Side-chain swaps in a minibinder against dual specificity protein phosphatase 7

The binder covers a patch of helices and neighbouring loops on the phosphatase domain of human dual specificity protein phosphatase 7, a surface that mixes aromatic, aliphatic, polar and charged side chains. Every verdict on binding comes from computing on a modelled interface, so neither structures nor outcomes are measured.

Target sequence: FPVQILPYLYLGCAKDSTNLDVLGKYGIKYILNVTPNLPNAFEHGGEFTYKQIPISDHWSQNLSQFFPEAISFIDEARSKKCGVLVHCLAGISRSVTVTVAYLMQKMNLSLNDAYDFVKRKKSNISPNFNFMGQLLDFERTLGL

Starting binder, 74 residues: QKSAFDFKALKESLEDYVEHVDDDPESWKIALRKMRRVREMAKKQMDKDPDDEDLKELFFMLERYIEEFEKKLQ

A model of the two together, with the target as the first chain:
């Protein structure tokens, strides 16, 4: 099941994104899909708003270039008083990286504090080395 | 004082990252900058938790790979 990070922000895996009962229960209307090739299961039904960030969990991928649009998407859901699911395949690396970046900017948290915030709610998180480097660069950009 | 980072997983991810860095100067420069950034973070965390063995190993792995890549660019 998705893990609640903030009242409107949920972190999950691909299976969570296809579970209409769970999406309905949490009031999720925004779905941020951080994968290159997993489908947006309910994209054409008009009930959900999707954004797809086409990044694999891979040593060469530049996920940080998408942080601004990912953050804007999450903030849009908040402004509409809707839940947002941030997911990748396993919910361990890519979706976690985006969620941590959001918390850093939104809550003015250091990387360490934002990561700890997520880890306390979902213990099985492990952004890859490449994404950790990108989060450290983002921290510097934010002046944190 | 204890970091929430999974340094054991980071060590494994670093090994995988280095193994797959493309064999060209631009790729080495990108890798080197990233490893130096993570080394800086690791050093700060060692000051707070000097007895974390995975963290110490991560730091020394970074030192070795940084030296290796610096030689490639000379």

Every swap is in the binder. Each round is built on and compared with the current lead, which at first is the starting design.

1. E40D is predicted to be tolerated, and the current lead stays. Binder E40, in helix 2, forms a salt bridge with target R140, whereas the shorter aspartate finds no lasting partner. That bridge appears dispensable here.

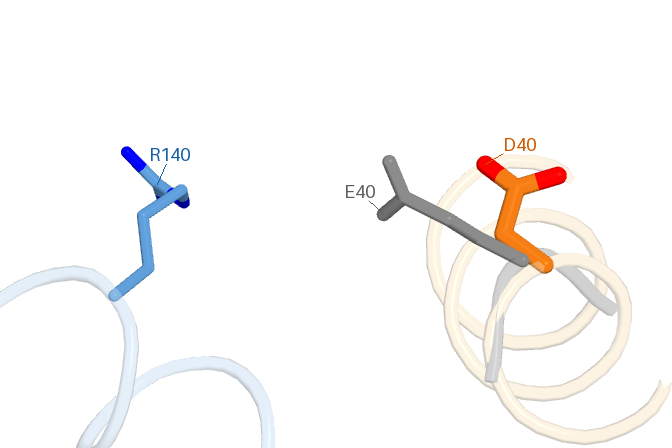
E40D beside target R140, with the old side chain in gray, the new one in orange and the target in blue. In every panel, a dashed line is a polar contact in that particular model; the discussion ignores those that don't recur across predictions.

2. With F5K and Q45Y, predicted affinity is far lower, and both are dropped. Binder F5, in the N-terminal loop, nestles against target L111, N112, Y115 and M132, and lysine holds none of them. In helix 2, binder Y45 gains hydrogen bonds to target N112. Replacing a hydrophobic anchor with a charge is the likely cost, although neither swap is tested alone.

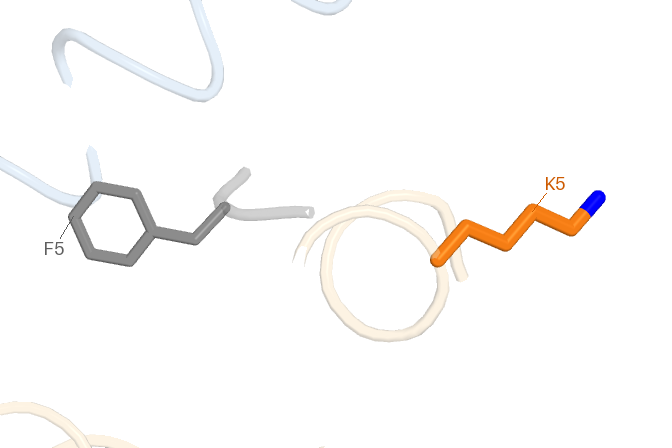
F5K, with the old binder laid onto the new pose and no target residue near enough to draw.

3. A4L, F5I and M35D leave the ranking about level and are not kept. Binder L4 trades target Y115 for R120, I5 retains target Y115 and M132, and D35 in helix 2 only grazes target F129, where methionine rested. A smaller hydrophobe seems sufficient at position 5.

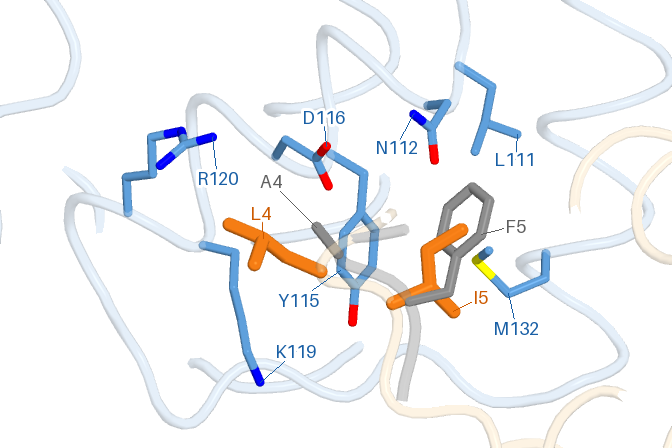
F5I and A4L among target L111, N112, Y115, D116, K119, R120 and M132.

4. The predicted effect of F5I with L14A is positive, making this the current lead. Binder I5 again lies against target Y115 and M132, while A14 in helix 1 touches target F129 as leucine did. Alanine may give that ring more room, but the contacts do not settle which swap helps.

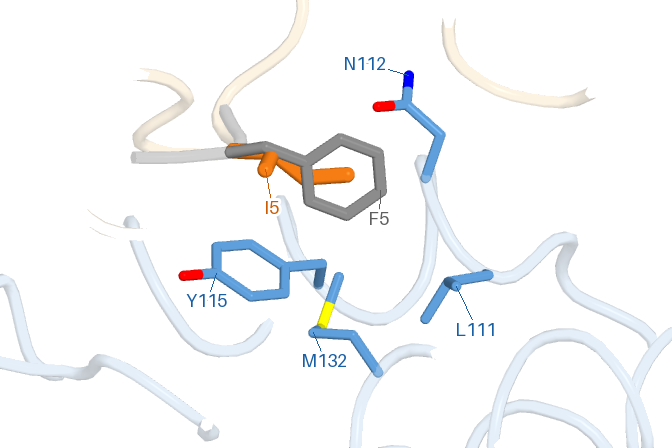
F5I with target L111, N112, Y115 and M132.

5. Y17S and H20F are predicted to destabilize the complex greatly and are discarded. In helix 1, binder Y17 spans target W59, F129 and N130, while serine merely brushes the two rings. Position 20 exchanges packing against target W59 for a backbone hydrogen bond. Binder V21, S27 and I30 gain contact with that tryptophan, so surrounding it is apparently not enough. Either swap could be responsible.

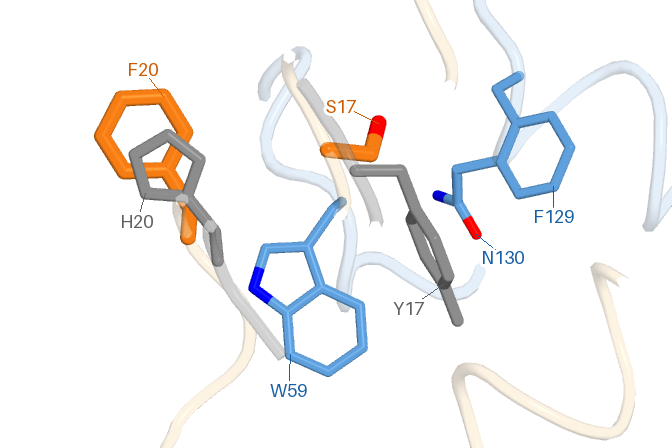
Y17S and H20F near target W59, F129 and N130.

6. Y17N, D22P and K34A together rank slightly higher and are carried forward. Binder N17 keeps only target W59, against which P22, in the loop after helix 1, now settles along with binder V21 and S27. In helix 2, A34 retains target F129 but loses lysine's hydrogen bond to target N130. Proline may stiffen the loop around the tryptophan, though the credit belongs to the trio.

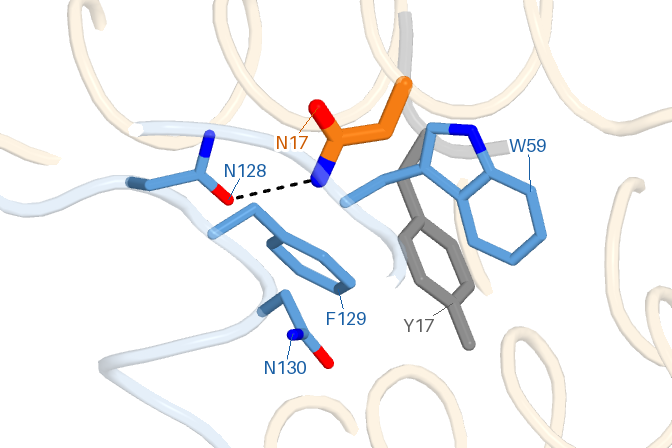
Y17N with target W59, N128, F129 and N130.

7. Predicted affinity hardly moves with K11R, R33H and E67I, so the current lead stands. Binder positions 11 and 67, in helices 1 and 3, have no persistent target contact before or after. In helix 2, H33 replaces arginine's salt bridge to target D137 with a hydrogen bond and packing, plausibly an even trade.

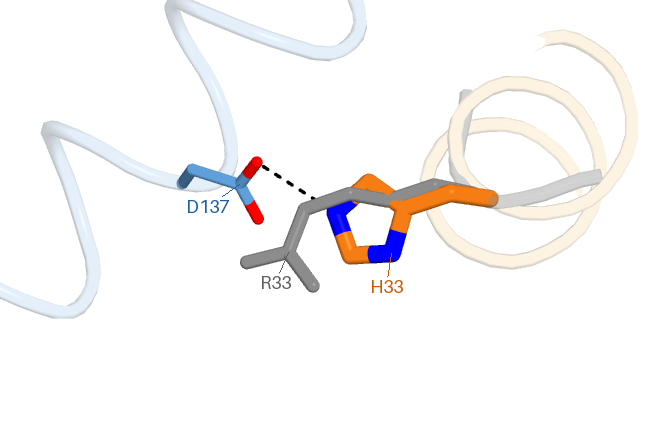
R33H next to target D137.

8. R37T has a neutral predicted effect and is not adopted. Binder R37, in helix 2, lies along target L136, D137 and R140, pairing with the aspartate but approaching the arginine's like charge. Threonine touches target G133 and L136, and the salt bridges from binder R33 and E40 also vanish. This charged network may contribute little overall, or relief from repulsion may offset its loss.

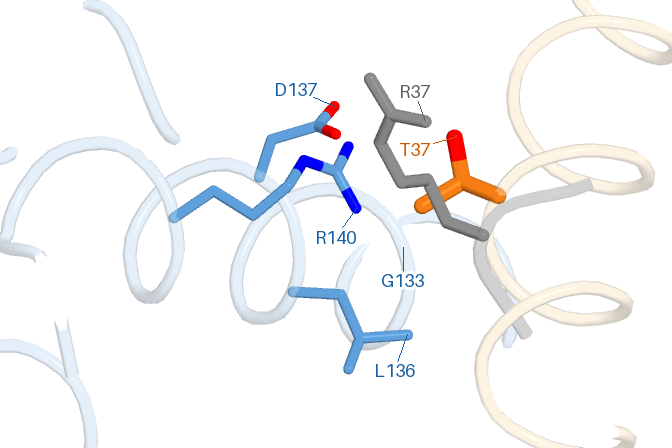
R37T with target G133, L136, D137 and R140.

9. S3L is predicted to be severely damaging, so serine stays. In the N-terminal loop, binder S3 hydrogen-bonds to target N112, whereas leucine can only lean against it. Neighbouring binder A4 picks up backbone hydrogen bonds to target N112 and K119 without rescuing the design. The site seems to prefer a small polar side chain.

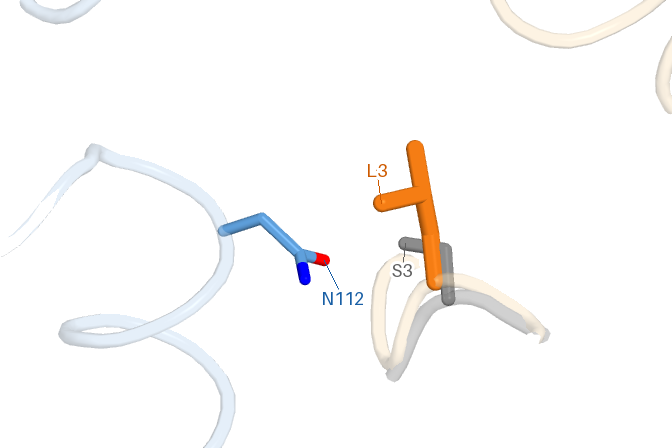
S3L beside target N112.

10. S27Y ranks about the same and is left behind. In helix 2, tyrosine keeps serine's contact with target W59 and extends to target S60. However, binder I30 loses its packing and binder H20 its backbone hydrogen bond with the tryptophan, so gains and losses may cancel.

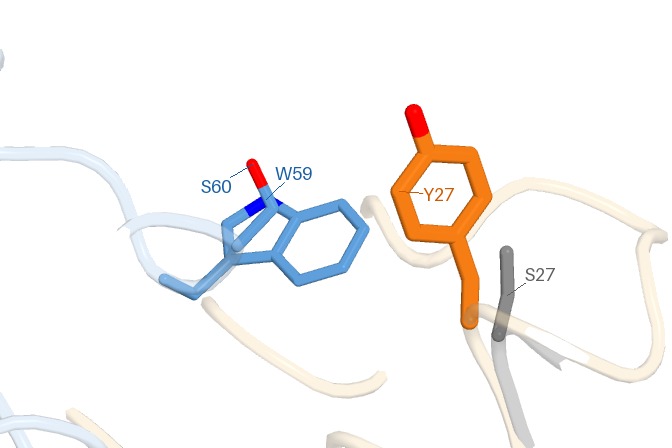
S27Y with target W59 and S60.

11. For H20W, the predicted effect is slightly negative, and the current lead is unchanged. Both residues hydrogen-bond to target W59 through the binder backbone. The larger ring adds no contact, and the interface offers no clear reason for the dip.

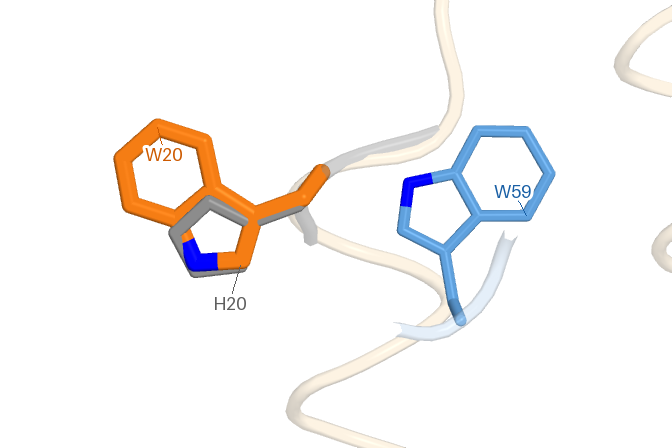
H20W alongside target W59.

12. H20Q is predicted to stabilize the complex slightly and joins the current lead. Glutamine rests against target W59 in place of histidine's backbone hydrogen bond. Its flexible chain may fit beside the indole more easily than a rigid ring does, consistent with the lower rankings of designs carrying F20 or W20.

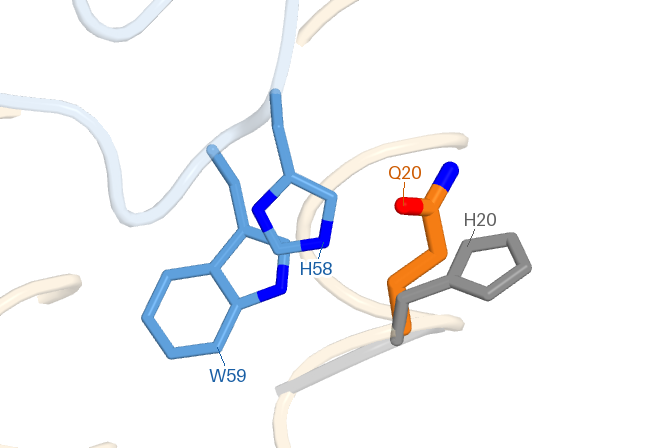
H20Q with target H58 and W59.

13. N17Y, R37D and E57D rank slightly lower, and none is retained. Binder Y17 regains target F129 and N130 but gives up the hydrogen bond that N17 makes to target N128 in the current lead. Binder D37 pairs with target R140 while facing the like charge of target D137, and binder E40 loses its bridge. Position 57, in helix 3, stays off the interface. Either interface trade could explain the small loss.

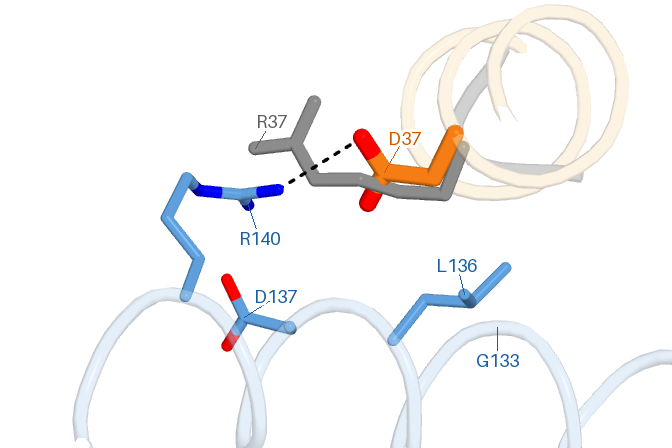
R37D among target G133, L136, D137 and R140.

14. With A14L, Q20H and A34K, predicted affinity is lower, so the current lead holds. All three restore starting residues. Binder L14 still touches target F129, while K34 leaves that ring and hydrogen-bonds to target N130. Binder H20, P22 and S27 all lose target W59, although binder A31 gains it. Extra bulk may shift the helices around the two aromatics, but no single swap can be blamed.

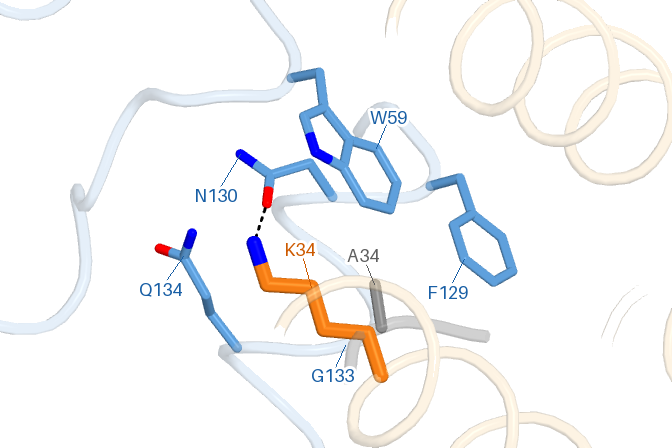
A34K with target W59, F129, N130, G133 and Q134.

The best design overall comes from round 12. It carries F5I, L14A, Y17N, H20Q, D22P and K34A, ranks far higher than the start, and has a confidently predicted interface.

Final sequence: QKSAIDFKALKESAEDNVEQVPDDPESWKIALRAMRRVREMAKKQMDKDPDDEDLKELFFMLERYIEEFEKKLQ

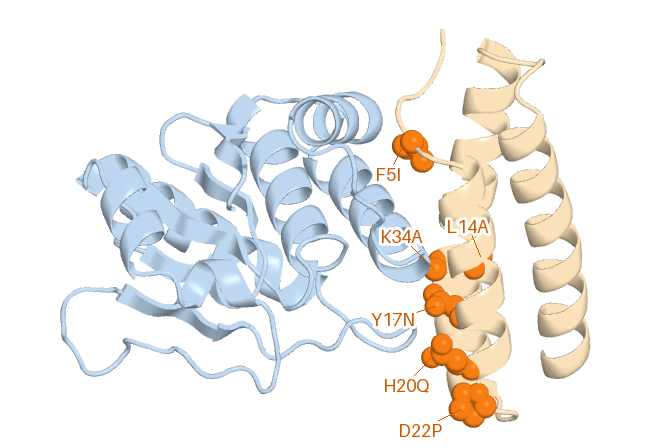
The whole final complex, with the target in pale blue, the binder in pale orange and side chains that differ from the start as orange spheres.

The predictions favor a binder that encloses two target aromatics. Target F129 takes a mostly nonpolar cradle of binder L10, S13, A14, A34, M35, V38 and L62, with S13 also hydrogen-bonding to its backbone. Target W59 is ringed by binder N17, Q20, V21, P22, S27 and I30. Glutamine has a slight edge at position 20, while the two alanines, the asparagine and the proline are supported only in combination with other swaps.

In the binder's N-terminal loop, the models prefer a small hydrogen-bonding residue at position 3 for target N112 and, apparently, a hydrophobe at position 5 for target Y115 and M132. Binder positions 33, 37 and 40, facing target D137 and R140, are more forgiving and can lose their salt bridges. The predictions argue against leucine at position 3 and, more tentatively, against lysine at 5, serine at 17, large aromatics at 20 and renewed bulk at 14 and 34.